# Mutations in a nanobody modelled against an Aeromonas protein

The target was a spore coat protein U domain-containing protein from Aeromonas, possibly a single domain of it. The site comprised several β-strands, including one near the N-terminus, with nearby loops and a helical residue.

Target sequence: MQILLLGAGPHHDIAVSGNLITIGGLTVDCQAEQRQEQTTISLYQTGAGISTSGPGAFVATVVIPPQQWPAASEQSNEDKPVALEPLPLNPDTVTLTLWPK

Starting nanobody (VHH) sequence: QWQLVESGGGLVQAGGSLRLSCTASGFALRNYATGWYRQTAGNEREWVAFILLGGVIPYADSVEGRFTISRDNAKNTVYLQMNSLKPEDTAVYYCAAHKAGRDVEDNYSYWGQGTPVTVSS

Here is the predicted structure of the unmutated complex.
């Protein structure tokens, strides 16, 4: 995961595990949030804690690239209407920006 | 040899406008999170507006709706258009470019020299 620090800090403590980002008890599952277009998730410091909606000071910004799909030529011998799943999100394509407190 | 050079600061009346420019040499701004900070006397430098990797453009609450950041990649220049200026916007404005790291401690930053802006009432 690409981590960008703005300012001199201090920054909120984070935990990153694969596609999971945890800040202040809030977990972002980047695979689950990925869509057909680039997805941006902003986290804010509110009076009740860290939230995905403002208003409040920015805590973190997560930029998730668009979904990638298997090549269309991959067909099995089984008759199936195509319920393809997107390829796994590579966490190194996700950018996590941390704002100063 | 890398550098960031700001220009466009000055004295302006409240309600007026200024456009700041910051030109990079030695590296391509499009590969960095690029933006502006400002600092008032006796205070810490605070962020104002950024173009993040992926094209996300956040603004500080105090300037949202009044300031617009943009970038011209061909000129390797980032701009801050400041409209409806208030005396509270008086500060030294700094251009910065930040490179992402794999660890939080590996952030790498380029800073401009600063350009002063004074907004009189």
């Amino acid at each position: 995961m690409q981590i960008l620090l703005l300012g001199a800090g201090p920054h909120h403590d984070i935990a990153v595990s694969g596609n999971l980002i945890t800040i202040g008890g809030l977990t972002v599952d980047c695979q689950a949030e990925q869509r057909q277009e680039q997805t941006t998730i902003s986290l804010y410091q509110t009076g009740a804690g860290i939230s995905t909606s403002g208003p409040g000071a920015f805590v973190a910004t997560v930029v998730i690239p668009p979904q990638q799909w298997p090549a269309a030529s991959e067909q099995s011998n089984e008759d199936k209407p195509v319920a393809l799943e997107p390829l796994p999100l590579n966490p190194d394509t996700v950018t996590l920006t941390l704002w100063p407190k | 040899q890398w550098q960031l050079v700001e220009s466009g600061g000055g004295l302006v009346q409240a309600g007026g406008s200024l456009r700041l420019s910051c030109t990079a040499s030695g590296f391509a701004l499009r590969n960095y999170a690029t933006g502006w900070y400002r600092q008032t006397a006796g205070n810490e430098r605070e962020w104002v507006a950024f173009i993040l990797l992926g094209g996300v453009i956040p603004y500080a609450d105090s300037v949202e709706g009044r300031f617009t950041i943009s970038r011209d990649n061909a000129k390797n220049t980032v701009y801050l258009q400041m409209n409806s200026l208030k005396p509270e916007d008086t500060a030294v404005y700094y251009c910065a470019a930040h490179k992402a790291g794999r660890d939080v401690e590996d952030n790498y930053s380029y800073w401009g020299q600063g350009t002063p802006v004074t907004v009189s009432s």

Numbering runs sequentially along each chain, not by an antibody scheme. All structures and binding effects were computed, and experiments might show otherwise. Each variant was made from, and compared with, the working design, the best up to that point.

## 1. Gly101Ser

Gly101 lay in the binder's CDR3 and had no assignable contacts, because the starting nanobody could not be placed reliably. Predicted affinity increased, and the mutation was kept. Ser101 formed a main-chain hydrogen bond with the backbone of target Ile3. Glycine could also make that bond, so serine may have helped by restraining the loop while adding little bulk.

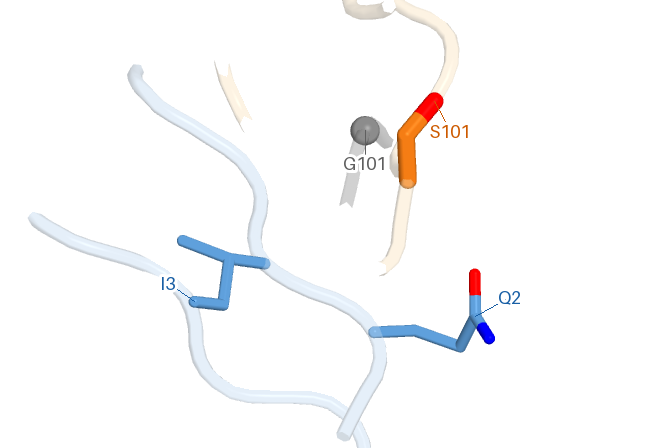
Gly101Ser beside target Gln2 and Ile3, with the old residue gray, the new one orange and target residues blue. In every panel, a dashed line is a polar contact in that particular model; some don't hold up in repeat predictions, and the text doesn't count them.

## 2. Leu53Pro and Gly54Pro

In CDR2, Leu53 rested against target Thr95, and the Gly54 backbone hydrogen-bonded to target Gln38. The double mutant came out behind in the prediction and was dropped. Its placement was uncertain. Consecutive prolines may have overconstrained the loop, although this variant could not separate their effects.

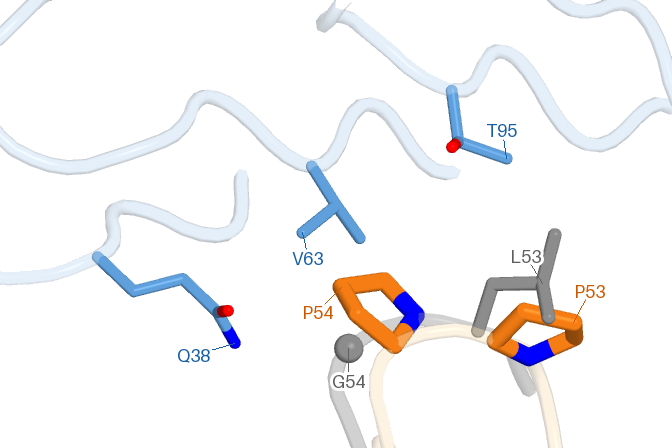
Leu53Pro and Gly54Pro with target Gln38, Val63 and Thr95.

## 3. Ala33Met and Arg102Thr

Ala33 in CDR1 grazed target Leu4, while Arg102 in CDR3 formed a salt bridge with target Asp92. The modelled interface deteriorated sharply, and neither mutation was kept. No dependable binding mode remained. Loss of the charge pair, crowding by methionine, or both could have been responsible.

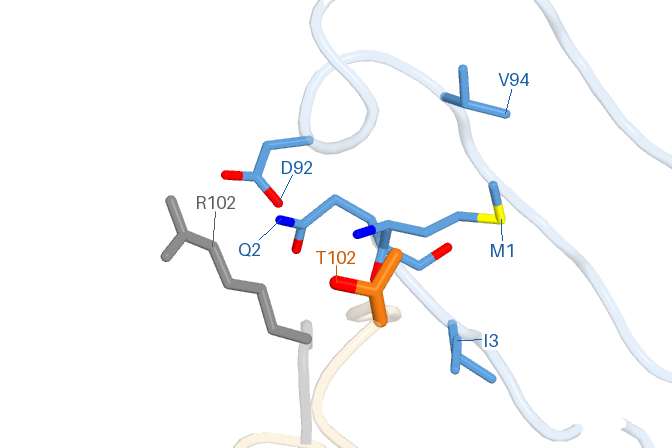
Arg102Thr, overlaid on the earlier design's pose, with target Met1, Gln2, Ile3, Asp92 and Val94.

## 4. Phe50Tyr and Leu52Gln

Within CDR2, Phe50 contacted target Leu6, and Leu52 lay against target Thr61 and Thr97. The variant was a much poorer predicted binder and was set aside. It could not be positioned with confidence. Both mutations put polar groups where nonpolar side chains had packed, and either might have been costly to bury.

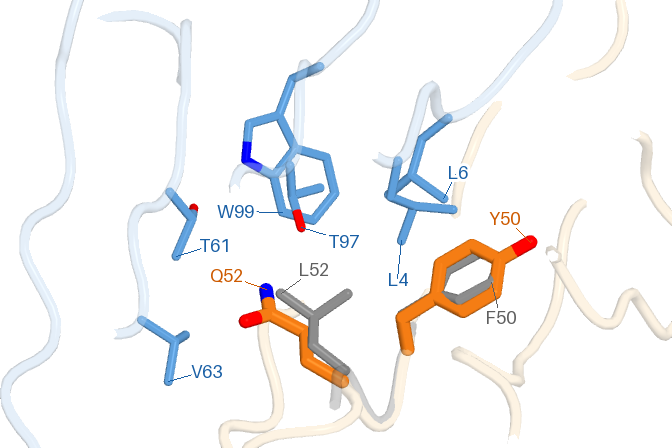
Phe50Tyr and Leu52Gln, superimposed on the earlier pose, near target Leu6, Thr61 and Thr97.

## 5. Leu52Thr

Leu52 was next changed alone, altering the side chain that met target Thr61 and Thr97. Predicted affinity decreased, so leucine stayed. The complex was too uncertain to yield contacts. Threonine is shorter and more polar, and probably could not reproduce leucine's fit against this strand surface.

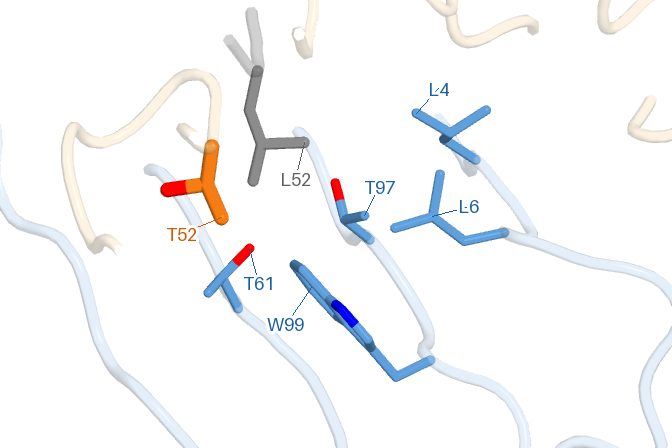
Leu52Thr with target Leu4, Leu6, Thr61, Thr97 and Trp99.

## 6. Val56Glu

Val56 in CDR2 sat against target Thr40. With glutamate there, the variant fell far behind in the prediction and was discarded. No reliable orientation emerged. A compact nonpolar contact had been exchanged for a charge, which likely found no partner to compensate for the water it would shed.

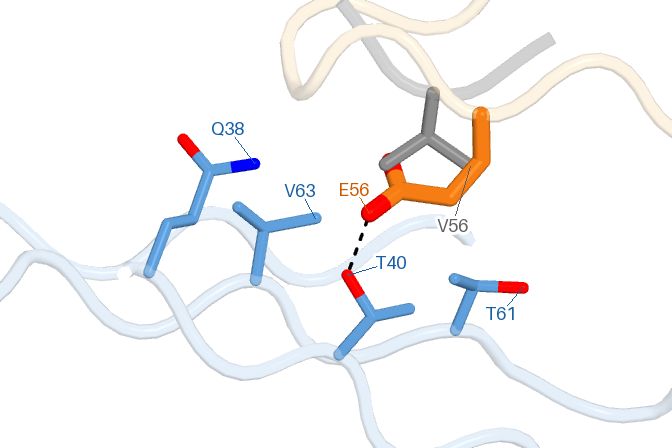
Val56Glu among target Gln38, Thr40, Thr61 and Val63.

## 7. Leu52Tyr

An aromatic residue replaced Leu52, the binder's contact with target Thr61 and Thr97. Predicted affinity decreased steeply, and the working design stood. The variant had no well-defined position on the target. Together with the threonine result, this suggested a space suited to a medium-sized aliphatic side chain.

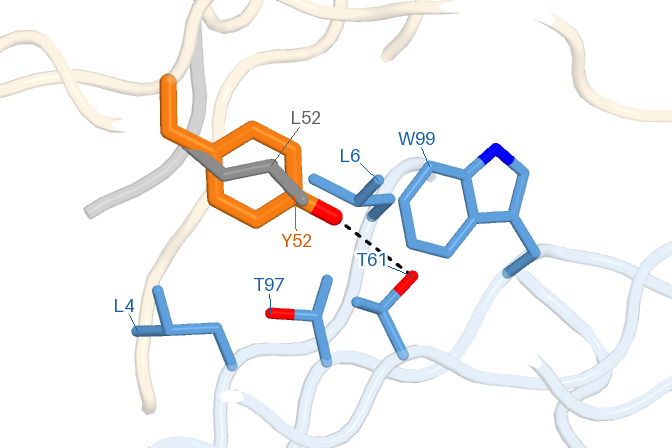
Leu52Tyr with target Leu4, Leu6, Thr61, Thr97 and Trp99.

## 8. Ser101Asp and Arg102Gly

These CDR3 neighbours supplied the backbone bond to target Ile3 and the salt bridge to target Asp92, respectively. Changing both gave a far poorer predicted binder, which was not retained. Its contacts could not be established. The pair removed a positive charge, added a negative one that might repel target Asp92, and perhaps loosened the loop; these effects were inseparable.

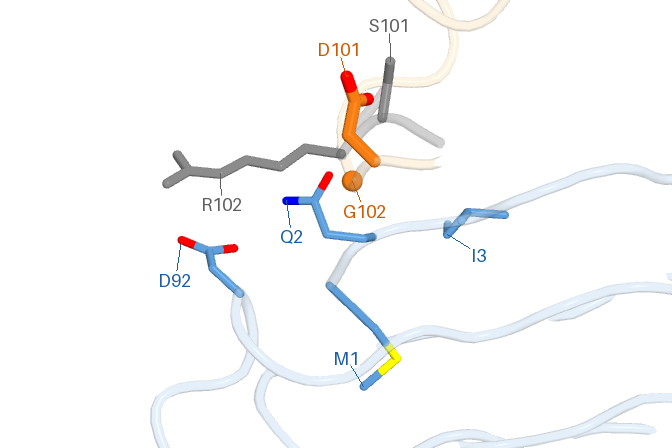
Ser101Asp and Arg102Gly, laid over the earlier pose, with target Met1, Gln2, Ile3 and Asp92.

## 9. Leu53Pro

Leu53, which touched target Thr95, became proline with Gly54 left intact. The modelled interface improved, and this variant became the working design. Pro53 met both target Thr95 and Leu4, although binder His98 lost contact with target Leu4, and binder Ala100 with target Gln2. One proline may have steadied CDR2. The setback in variant 2 therefore probably arose from Gly54Pro or from the pairing.

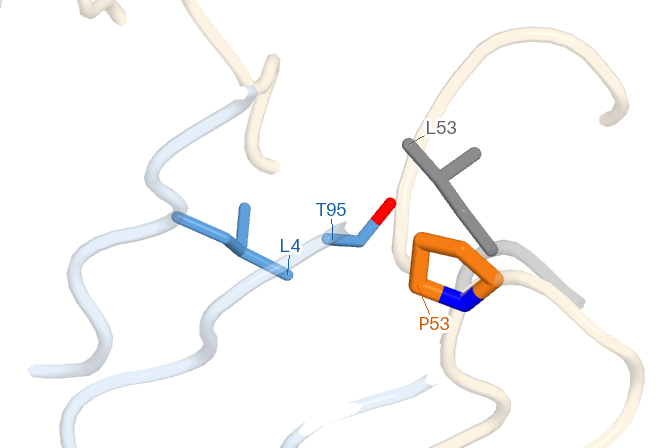
Leu53Pro beside target Leu4 and Thr95.

## 10. Ala100Tyr and Val104Ile

In CDR3, Ala100 contacted target Leu4, and Val104 contacted target Ile3. Predicted affinity increased greatly, and both mutations were carried forward.

Tyr100 spread across target Gln2, Ile3, Leu4, Thr95 and Thr97 and hydrogen-bonded to the last, while Ile104 reached target Leu5 as well as Ile3. In the binder's framework, Tyr37 gained contact with target Leu6, and Trp47 with target Leu6 and Pro100. Binder Ala33 and Pro53 ceased to pack against target Leu4. The larger side chains plausibly covered the strands more fully, but their individual shares were not resolved here.

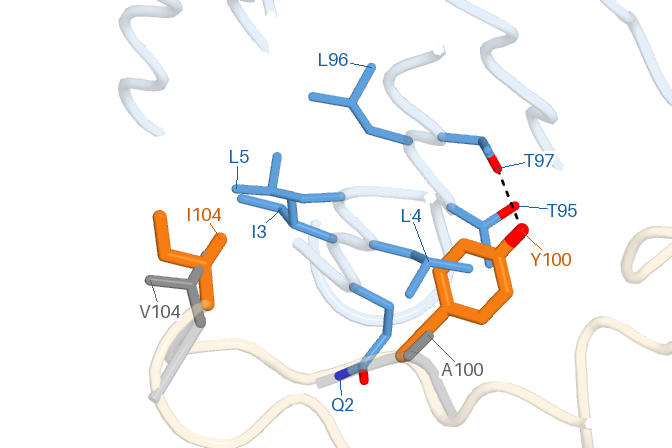
Ala100Tyr and Val104Ile with target Gln2 through Leu5 and Thr95 through Thr97.

## 11. Tyr100Phe

This mutation removed only the hydroxyl of Tyr100, the residue spanning two target strands and hydrogen-bonding to target Thr97. The modelled interface deteriorated severely, and tyrosine was retained.

The nanobody shifted, leaving Phe100 in only marginal contact with target Leu4, Leu5 and Leu6. Binder Tyr37 lost its hold on target Leu6 and Gly7, while binder Ala33 met target Leu6 and binder Asp61 bonded to target Tyr44. The hydroxyl had apparently fixed the ring in place, and with it the overall orientation.

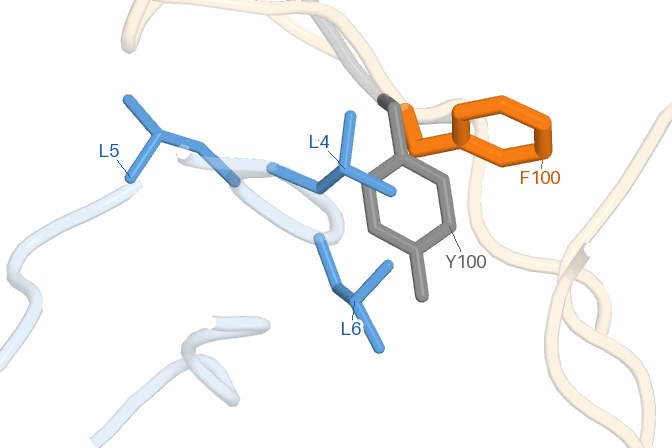
Tyr100Phe, with the old binder overlaid on the new pose, near target Leu4, Leu5 and Leu6.

## 12. Ser101Asn

Ser101, whose backbone paired with that of target Ile3, was enlarged to asparagine. The variant came out far behind in the prediction and was dropped. Asn101 made the same hydrogen bond, so the contacts did not explain the loss.

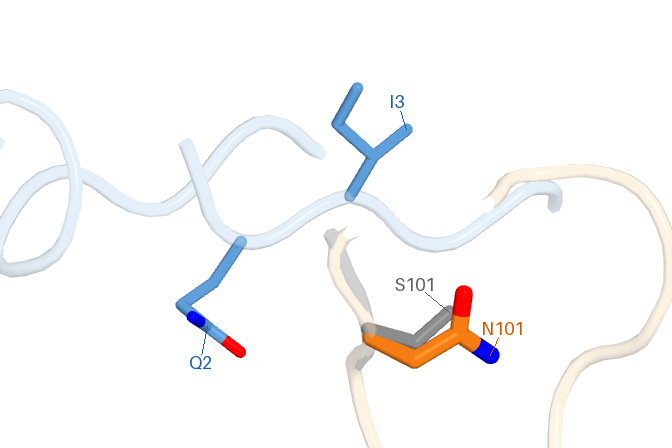
Ser101Asn beside target Gln2 and Ile3.

## 13. Leu52Tyr

Tyrosine was tried again at Leu52, which now touched target Trp99 in addition to Thr61 and Thr97. The result was a much poorer predicted binder, and leucine remained. As before, no trustworthy complex was obtained. The intervening mutations had seemingly made no room for the larger ring.

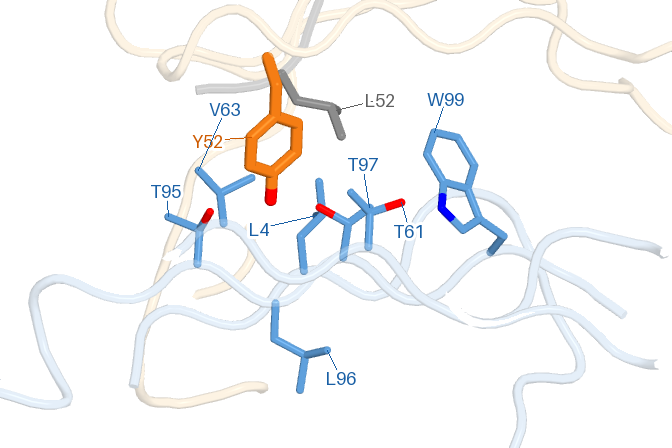
Leu52Tyr, superimposed on the earlier pose, near target Thr61, Val63, Thr97 and Trp99.

## 14. Ala33Trp

Ala33 in CDR1 made only light contact with target Leu4. Tryptophan caused a large decrease in predicted affinity and was not adopted. The binding geometry became uncertain. There was probably little space here, a reading consistent with the earlier variant containing Ala33Met.

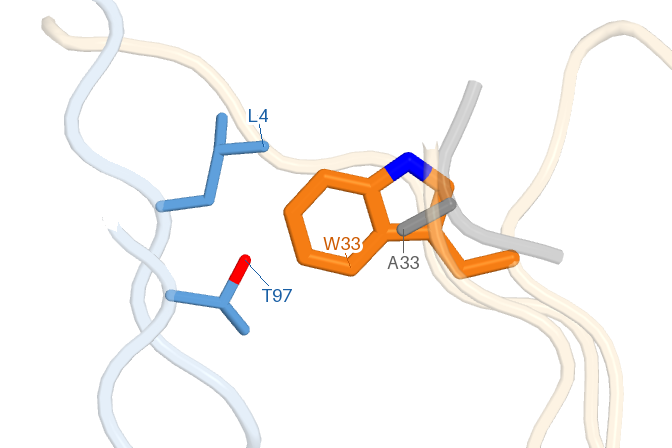
Ala33Trp with target Leu4 and Thr97.

## 15. Gly54Asn

Gly54 in CDR2 engaged target Gln38 through its backbone. The modelled interface deteriorated markedly, so glycine was kept. Asn54 preserved that bond, touched target Val63 and hydrogen-bonded to target Thr95, but binder Pro53 lost its contact with that threonine. The added contacts did not account for the outcome. Given the Gly54Pro variant as well, the turn may have needed glycine's small size or backbone freedom.

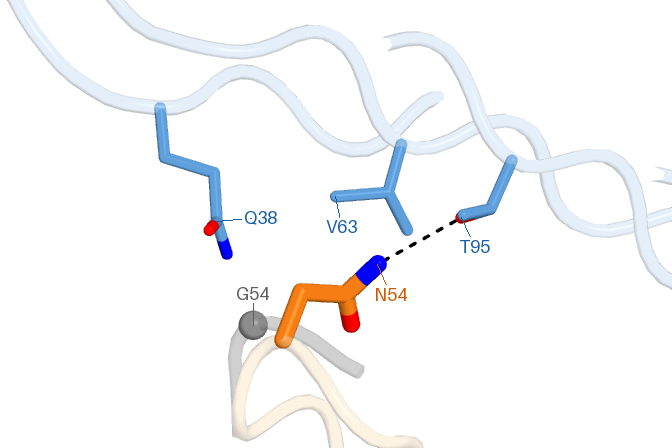
Gly54Asn with target Gln38, Val63 and Thr95.

## 16. Pro58Lys

Pro58, at the end of CDR2, leaned on target Trp99. The lysine variant came out ahead in the prediction and was adopted. Lys58 retained that contact, added target Phe58 and Thr61, and hydrogen-bonded to target Ser42. Its long hydrocarbon stem likely suited the aromatic patch while letting its polar tip reach a partner.

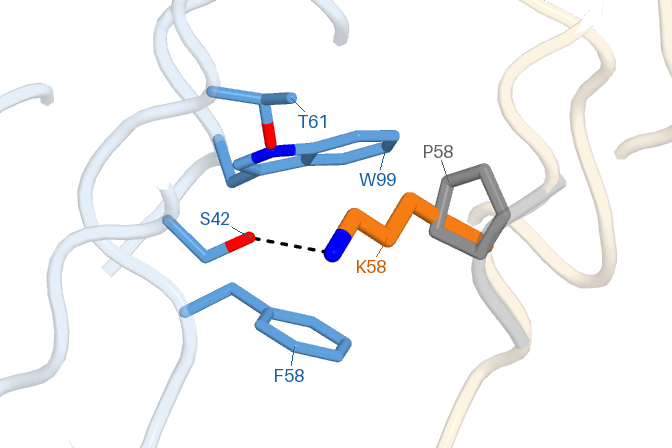
Pro58Lys with target Ser42, Phe58, Thr61 and Trp99.

## The final design

Variant 16 was the best overall, combining Leu53Pro, Pro58Lys, Ala100Tyr, Gly101Ser and Val104Ile. It was a far better predicted binder than the starting nanobody, and its interface was modelled with confidence.

Final sequence: QWQLVESGGGLVQAGGSLRLSCTASGFALRNYATGWYRQTAGNEREWVAFILPGGVIKYADSVEGRFTISRDNAKNTVYLQMNSLKPEDTAVYYCAAHKYSRDIEDNYSYWGQGTPVTVSS

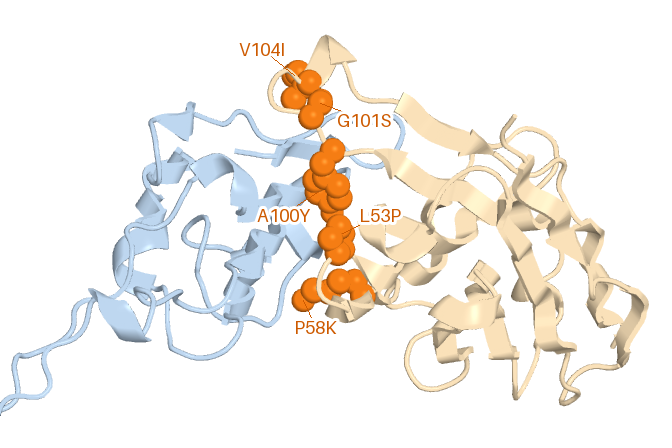
The final complex, with the target pale blue, the binder pale orange and side chains that differ from the start as orange spheres.

## What the predictions favored

The predictions favored a CDR3 lying along the target's N-terminal strand. This called for tyrosine at binder position 100, with its hydroxyl available to target Thr97, and serine at 101, backbone-bonded to target Ile3. Arg102 opposite target Asp92 and Ile104 against target Ile3 and Leu5 fitted this arrangement, though neither position was varied alone. Binder Tyr37, Trp47, Phe50 and His98 clustered around target Leu6, and binder Asn107 bonded to the strand's backbone.

In CDR2, the preferred residues were a medium aliphatic leucine at 52, proline followed by glycine at 53 and 54, a compact nonpolar valine at 56, and a long, polar-tipped lysine at 58. The predictions argued against bulk at 33, polar or aromatic replacements at 52, giving up glycine at 54, negative charge at 56, removing the hydroxyl at 100 and enlarging 101 to asparagine.